Biochemist: The target is a CHAP domain-containing protein from Enterobacteriaceae, possibly just one domain of it: MTWDKYAAIRHAHDRAYSNSHHKCELFVKEAIIAGGVDIHPTPSAKDMGNALIQSGFYEVYGEPVAGDVAVINAIPGHPDGHVCIYDGQKWISDFRQRSLYPGDSYRRAHPAFKLYRHY

The starting design is a 92-residue minibinder: SARERRQIRRFRQQLAYFAQRQEGKARQSVMLIAMYLRQIADSNSPGRIAEDKAEAIDSVRRLRAALAKQPGTALVRSLDRLARRIDRFARQ

Predicted starting complex, target first:
Amino acid sequence: MTWDKYAAIRHAHDRAYSNSHHKCELFVKEAIIAGGVDIHPTPSAKDMGNALIQSGFYEVYGEPVAGDVAVINAIPGHPDGHVCIYDGQKWISDFRQRSLYPGDSYRRAHPAFKLYRHY
Amino acid sequence: SARERRQIRRFRQQLAYFAQRQEGKARQSVMLIAMYLRQIADSNSPGRIAEDKAEAIDSVRRLRAALAKQPGTALVRSLDRLARRIDRFARQ
């Protein structure tokens, strides 16, 4: 078995802050690695979708399930976009998020996003 | 309450049905509404419920706008009913 989503989620939980530290790409990448999946580094969060596909993730279009990774497009003021992993109840990046969108600027801008799942 | 949570599950079932028929921005809006409704159903905090209701209603408005090029009157009325039901949730 090459993917252990609960190891990835535990890794993310153990490191998450109470608020953003602007390190979502790094934290989610390291969580995926802790889950046993090699993933190529990317210059920013918004670019992680291709790395996820190359690592065996595939895009999904329904309600999220535990282990899913969301990649959220950049918005004005946040040129790197955002990435987070779903634990079955909440989204986790470098901090424990209240909802998919990590802050009010994202909620107002409503950027496009994609969900990715590894079997 | 159990009654209110049952209502939220019904809303989510309706949204799952709609999501299978949508693409692009409309599909993403449906996914967001479902996520906010789940959060509402799982919360015991009135303040968080109020915030999540506002976000869910905004997402319904955005879904309605995304469907403007496909004016199916039945679907639009269903969205208007959904928004009113979300707004009434937990007001009692």

Where does it sit?

Structural biologist: On a site made mostly of loops. Binder helix 2 covers a hydrophobic patch including target Y61, L100 and F113. Helix 1 reaches target E63, while helix 3 faces target R98, R107, R108 and H110. All structures and outcomes here are computed predictions, not measurements.

Biochemist: What do the binder substitutions R48→K and S59→N do?

Structural biologist: R48 lies against the like-charged target R98, and S59 grazes target H110. This mutant is predicted to improve binding and becomes the running best. K48 hydrogen-bonds to the backbone of R98, and N59 to H110. Either new bond could account for the gain.

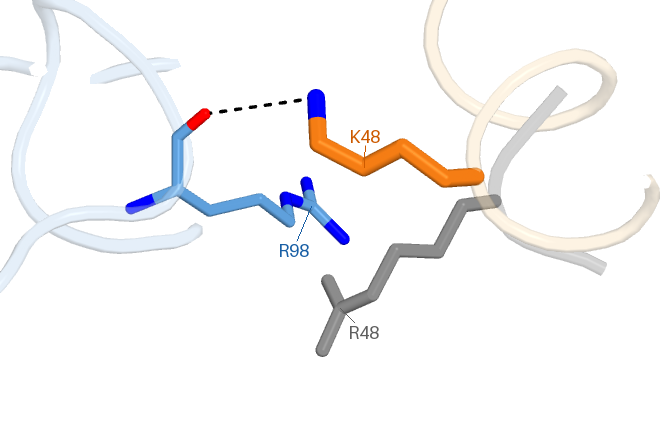
R48→K beside target R98, with the old side chain gray, the new one orange and target residues blue. Each close-up shows one of several predicted models, with close polar atoms joined by dashes; the description keeps to bonds found in a majority of the models.

Biochemist: And adding A34→S and K48→E?

Structural biologist: A34 rests on target E63, and K48 bonds to the target R98 backbone. Predicted binding is about unchanged, so neither is kept. S34 hydrogen-bonds to E63, E48 lies against R98, and binder D52 gains a salt bridge to R98. Losing the backbone bond, and binder M35's contact with target L115, may offset this.

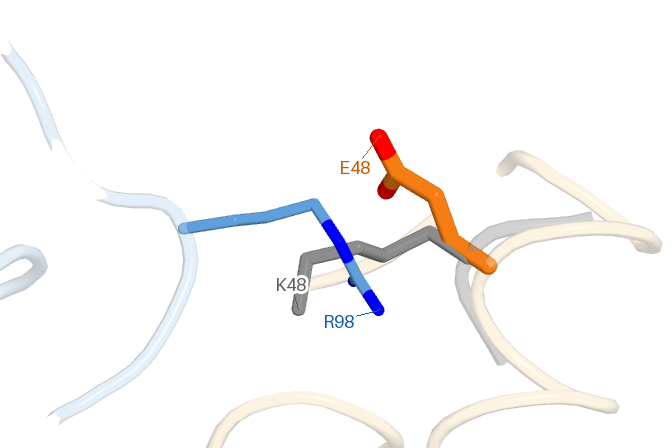
K48→E beside target R98.

Biochemist: What about Q22→E with Q28→D?

Structural biologist: Q22, in a loop, has no lasting target contact. Q28 touches target A112 and F113 and bonds to the latter's backbone. The pair is expected to help, and both join the running best. E22 stays off the target and D28 keeps only the F113 packing, but binder Q20 gains a hydrogen bond to the target Y61 backbone. The shorter side chain may let the helices settle better.

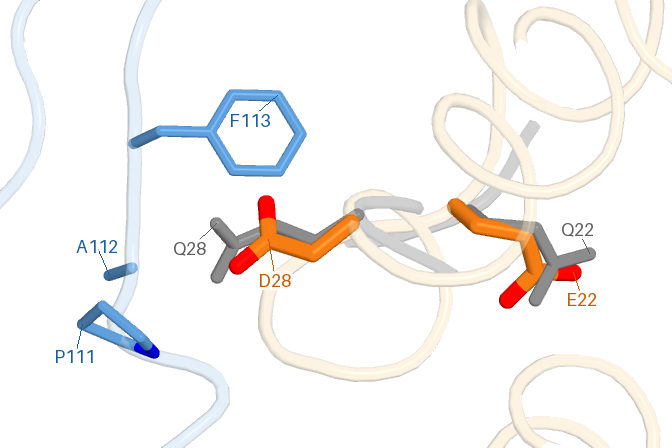
Q28→D and Q22→E with target P111, A112 and F113.

Biochemist: How do A19→S, D28→L and N59→S fare?

Structural biologist: A19 brushes target Y61 and G62, D28 meets target F113, and N59 bonds to target H110. The mutant is predicted to impair binding severely. It has no reliable placement, so I can only suspect the removal of D28 or of the H110 bond.

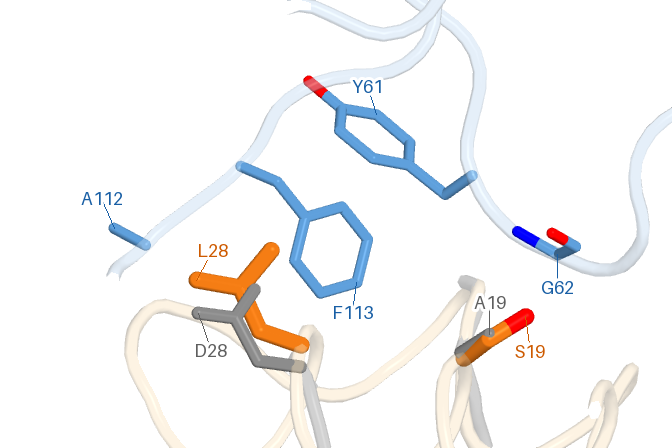
Overlay of D28→L and A19→S with target Y61, G62, A112 and F113.

Biochemist: What of D28→E and R62→K?

Structural biologist: D28 sits on target F113, while R62 touches target H110 and bonds to the target R108 backbone. Though both charges are preserved, this is expected to hurt badly. The binder shifts: E28 adds target A112, and K62 bonds to the target R107 backbone instead. Binder Q20 loses its bond and binder M31 leaves target F113 and L115, which may be the real cost.

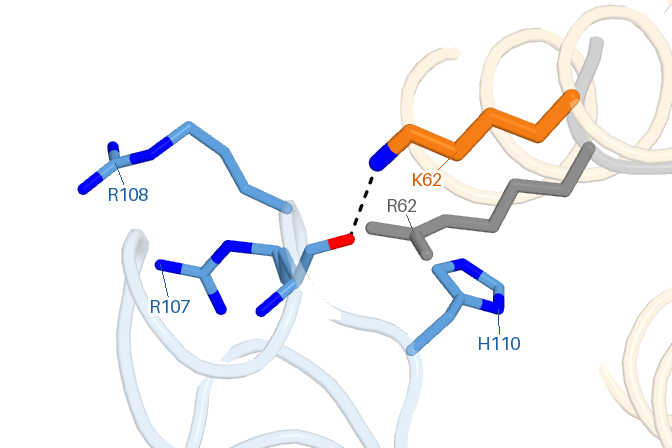
Overlay of R62→K with target R107, R108 and H110.

Biochemist: And R12→L with M35→E?

Structural biologist: R12 forms a salt bridge with target E63, and M35 nestles against target P64 and L100. These substitutions are predicted to impair binding greatly, leaving no trustworthy pose. Leucine cannot make the salt bridge, and glutamate probably suits the hydrophobic patch poorly.

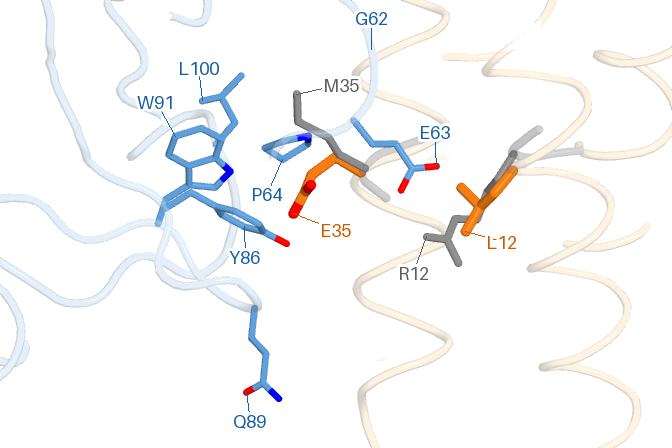
Overlay of M35→E and R12→L with target residues including E63, P64 and L100.

Biochemist: What happens with Q20→F, A34→R and D58→Y?

Structural biologist: Q20 bonds to target Y61, A34 touches target E63, and D58 skims target R108. Together they are expected to hurt a great deal. R34 pairs with E63 and Y58 bonds to the target R107 backbone, but F20 finds no steady partner. The binder shifts, taking its R27 and M31 off Y61 and its L32 off target Y101. The added bulk may unseat helix 2.

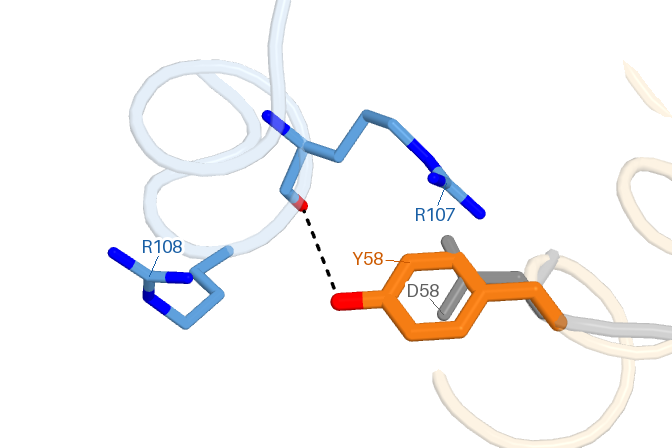
Overlay of D58→Y with target R107 and R108.

Biochemist: How about A34→N and M35→W?

Structural biologist: These helix 2 neighbours cover target E63, P64 and L100. Replacing them is predicted to impair binding sharply. N34 loses contact, and W35 lies against target Y86, W91 and S99 instead. Binder Q20 and Q39 lose their bonds to the target backbone, suggesting that the large ring fits only at the expense of other contacts.

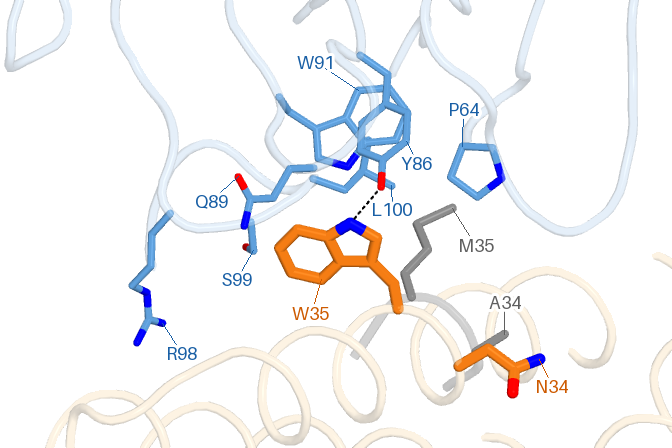
M35→W and A34→N with target residues including Y86, W91 and S99.

Biochemist: And two tyrosines, D28→Y and R38→Y?

Structural biologist: D28 contacts target F113, and R38 hydrogen-bonds to the target G88 backbone. The mutant is expected to hurt severely. No dependable complex emerges; perhaps the rigid rings cannot replace a compact acid and a long, flexible hydrogen-bond donor.

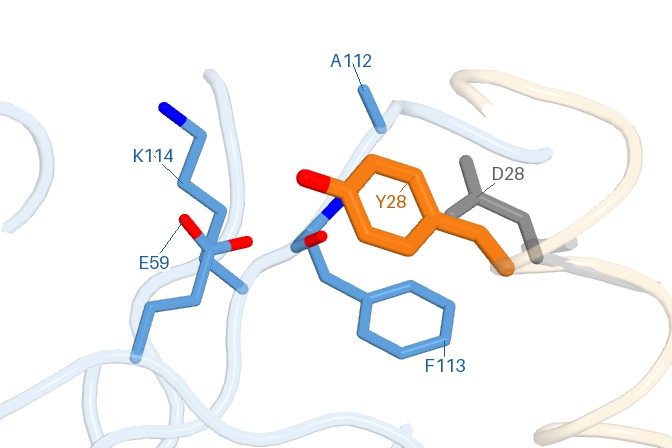
Overlay of D28→Y with target E59, A112, F113 and K114.

Biochemist: What do D28→A, E55→D and N59→E give?

Structural biologist: D28 touches target F113, E55 lies on target R107 and pairs with target R108, and N59 bonds to target H110. This combination is predicted to impair binding. A28 and E59 keep those partners, but D55 pairs with target R98 instead, and binder L32 and Y36 lose target H110 and S99 respectively. Aspartate may be too short to reach R108.

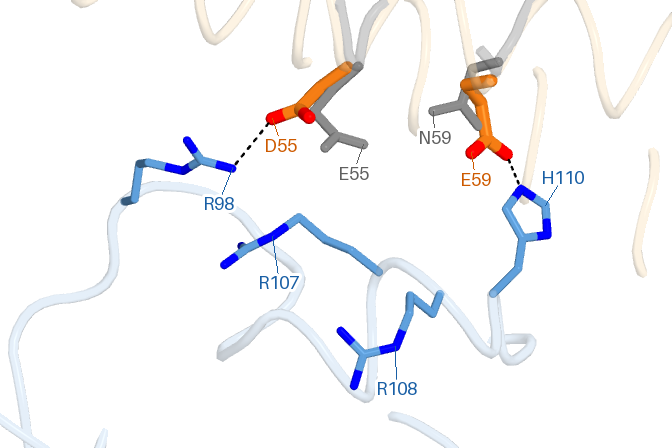
E55→D and N59→E with target R98, R107, R108 and H110.

Biochemist: What about Q20→E, Q39→T and R62→H?

Structural biologist: The old residues hydrogen-bond to the target backbone at Y61, R98 and R108 respectively. Changing all three is expected to hurt greatly, and the binder cannot be placed with confidence. Plausibly, glutamate fails as a donor while threonine and histidine lack the reach.

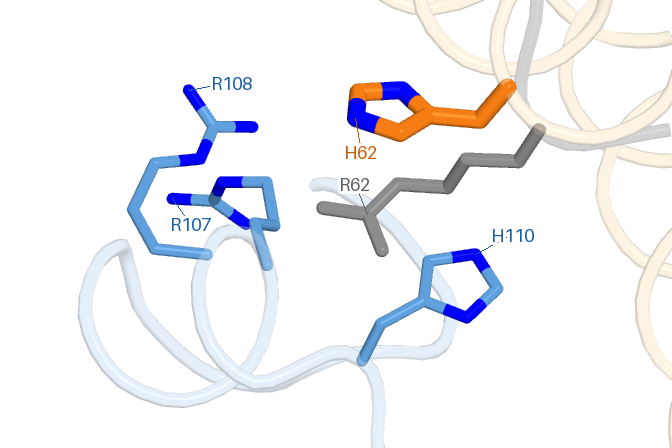
Overlay of R62→H with target R107, R108 and H110.

Biochemist: And E51→T with E55→Y, on helix 3?

Structural biologist: E51 forms a salt bridge with target R98, and E55 with target R108. The mutant is predicted to impair binding heavily. There is no convincing pose to inspect, but removing two acids probably spoils the charge match with this arginine-rich edge.

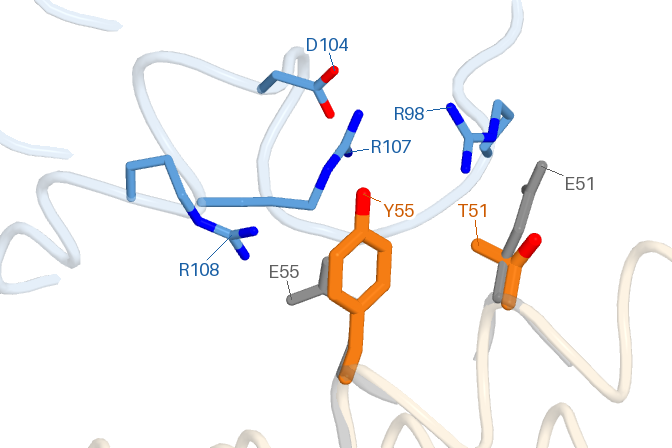
Overlay of E55→Y and E51→T with target R98, D104, R107 and R108.

Biochemist: How do Q20→I and Y36→V compare?

Structural biologist: Q20 bonds to target Y61, and Y36 leans on target S99. The pair is expected to hurt badly. Neither new residue holds a contact, and binder A34 leaves target E63. Isoleucine's side chain cannot hydrogen-bond, and valine is probably too short to reach S99.

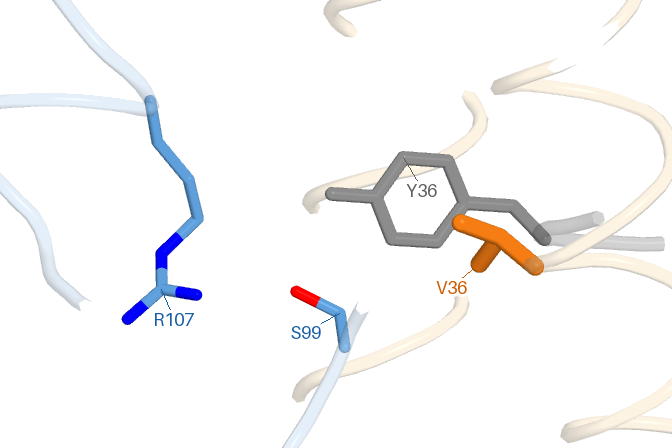
Y36→V with target S99 and R107.

Biochemist: What of M31→Y and R62→S?

Structural biologist: M31 spans target Y61, G62, F113 and L115, while R62 engages target R108 and H110. Binding is predicted to stay about the same, so the running best stands. In a shifted pose, Y31 covers target Y61 through E63, and S62 still touches H110. Binder Q20's bond goes, but binder M35 gains target Y86 and W91 and binder Y36 bonds to the target L100 backbone, perhaps compensating.

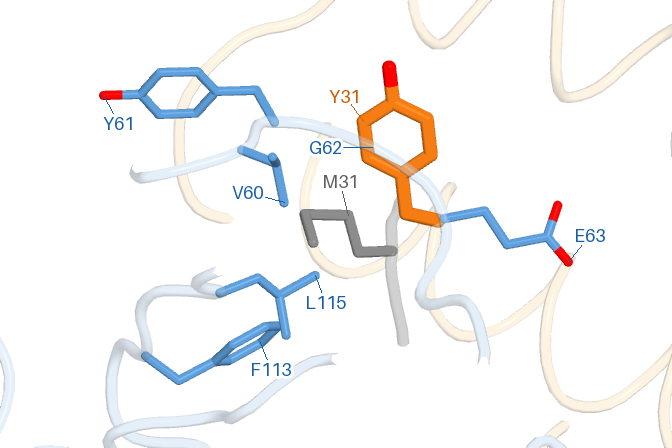
M31→Y with target residues including Y61, E63, F113 and L115.

Biochemist: And D28→E paired with Y36→H?

Structural biologist: D28 rests on target F113, and Y36 on target S99. This is expected to hurt greatly. E28 again adds target A112, H36 hardly reaches S99, and binder K48 approaches the like-charged target K90. The longer acid may misalign helix 2, though the smaller ring could also be responsible.

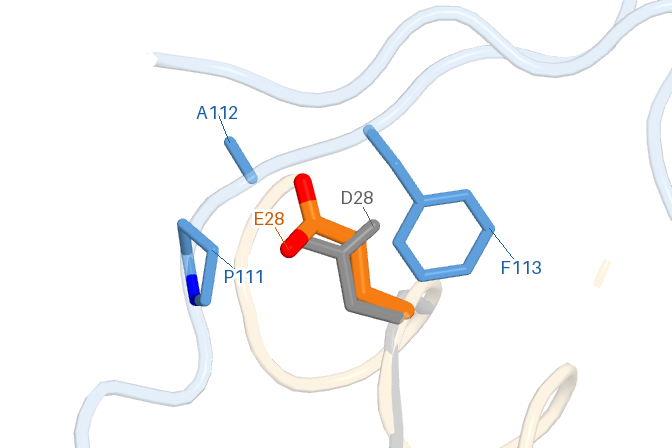
D28→E with target P111, A112 and F113.

Biochemist: What do R12→A and M35→L do?

Structural biologist: R12 pairs with target E63, and M35 covers target P64 and L100. The mutant is predicted to impair binding. The binder docks differently, with A12 free and L35 against target R10 and H13, outside the original site. The salt bridge, the flexible methionine or both may help locate it.

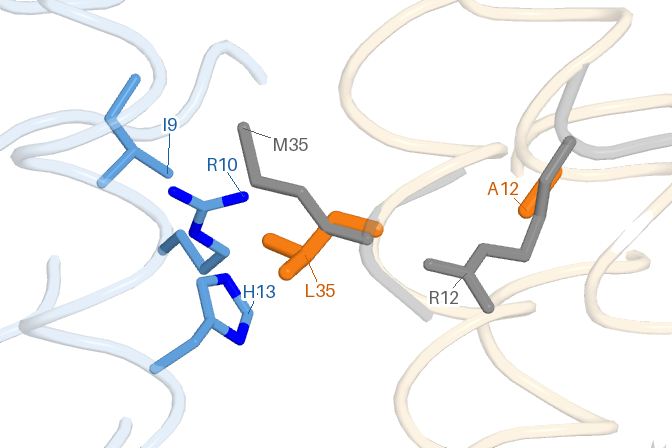
Overlay of M35→L and R12→A with target I9, R10 and H13.

Biochemist: And R12→Y with R27→H?

Structural biologist: R12 has its salt bridge to target E63, and R27 lies along target Y61. These are expected to hurt severely. The pose again differs: Y12 has no stable partner, and H27 touches and hydrogen-bonds to target Y6. Losing both arginines probably loosens the hold on the loop carrying Y61 and E63.

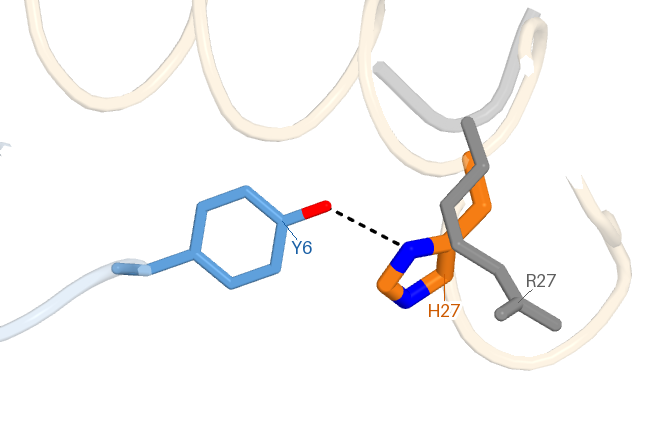
Overlay of R27→H with target Y6.

Biochemist: What about E4→A, Q14→E and K48→Q?

Structural biologist: E4 and Q14, on helix 1, make no lasting target contact, and K48 bonds to the target R98 backbone. The mutant is predicted to improve binding greatly and becomes the running best. A4 and E14 remain off the target and Q48 only grazes R98, so the contacts do not explain the gain. Removing a positive charge near R98 might contribute, although the mutant containing K48→E brought no benefit.

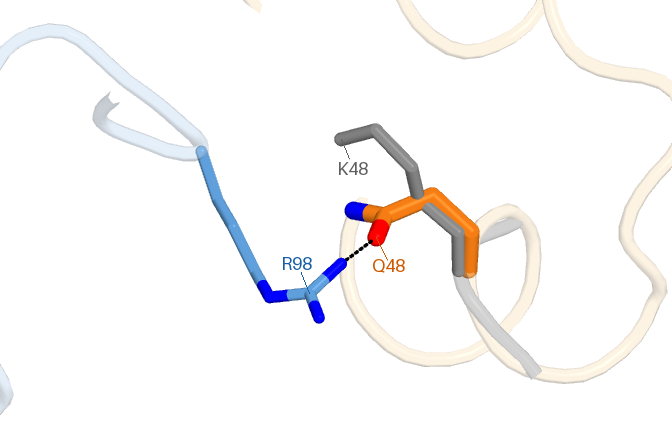
K48→Q beside target R98.

Biochemist: Which design is best overall?

Structural biologist: That one, predicted to bind far better than the start. It carries E4→A, Q14→E, Q22→E, Q28→D, R48→Q and S59→N: SARARRQIRRFRQELAYFAQREEGKARDSVMLIAMYLRQIADSNSPGQIAEDKAEAIDNVRRLRAALAKQPGTALVRSLDRLARRIDRFARQ

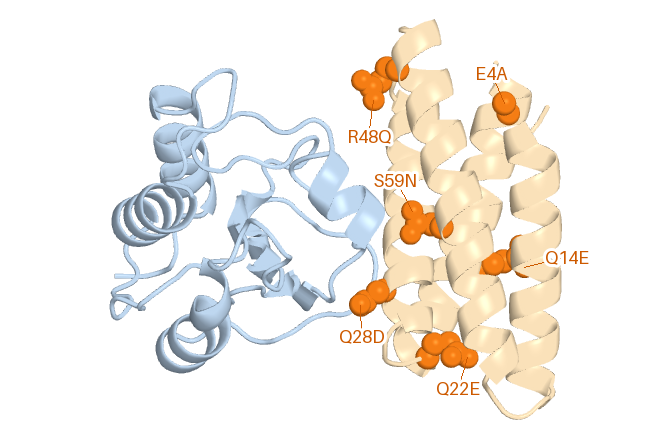
The final complex, with the target pale blue, the binder pale orange and side chains that differ from the start as orange spheres.

Biochemist: So what does this target want from a binder?

Structural biologist: The predictions favor a hydrophobic centre on helix 2, with binder M31, L32 and M35 covering target Y61, P64, L100 and F113, flanked by a short aspartate at 28 and tyrosine at 36. Around it they favor matched charges: binder R12 against target E63, and binder E55 and D58 against target R108. Binder Q20, R38 and Q39 supply long polar side chains that reach the target backbone, and binder N59 bonds to target H110. The best design has neutral glutamine at 48.

They argue against replacing binder R12, D28 or M35, shrinking Y36, or stripping acids from helix 3, whereas binder M31 and R62 tolerate at least one joint replacement. Every mutant combines substitutions, so each preference at a single position remains an inference.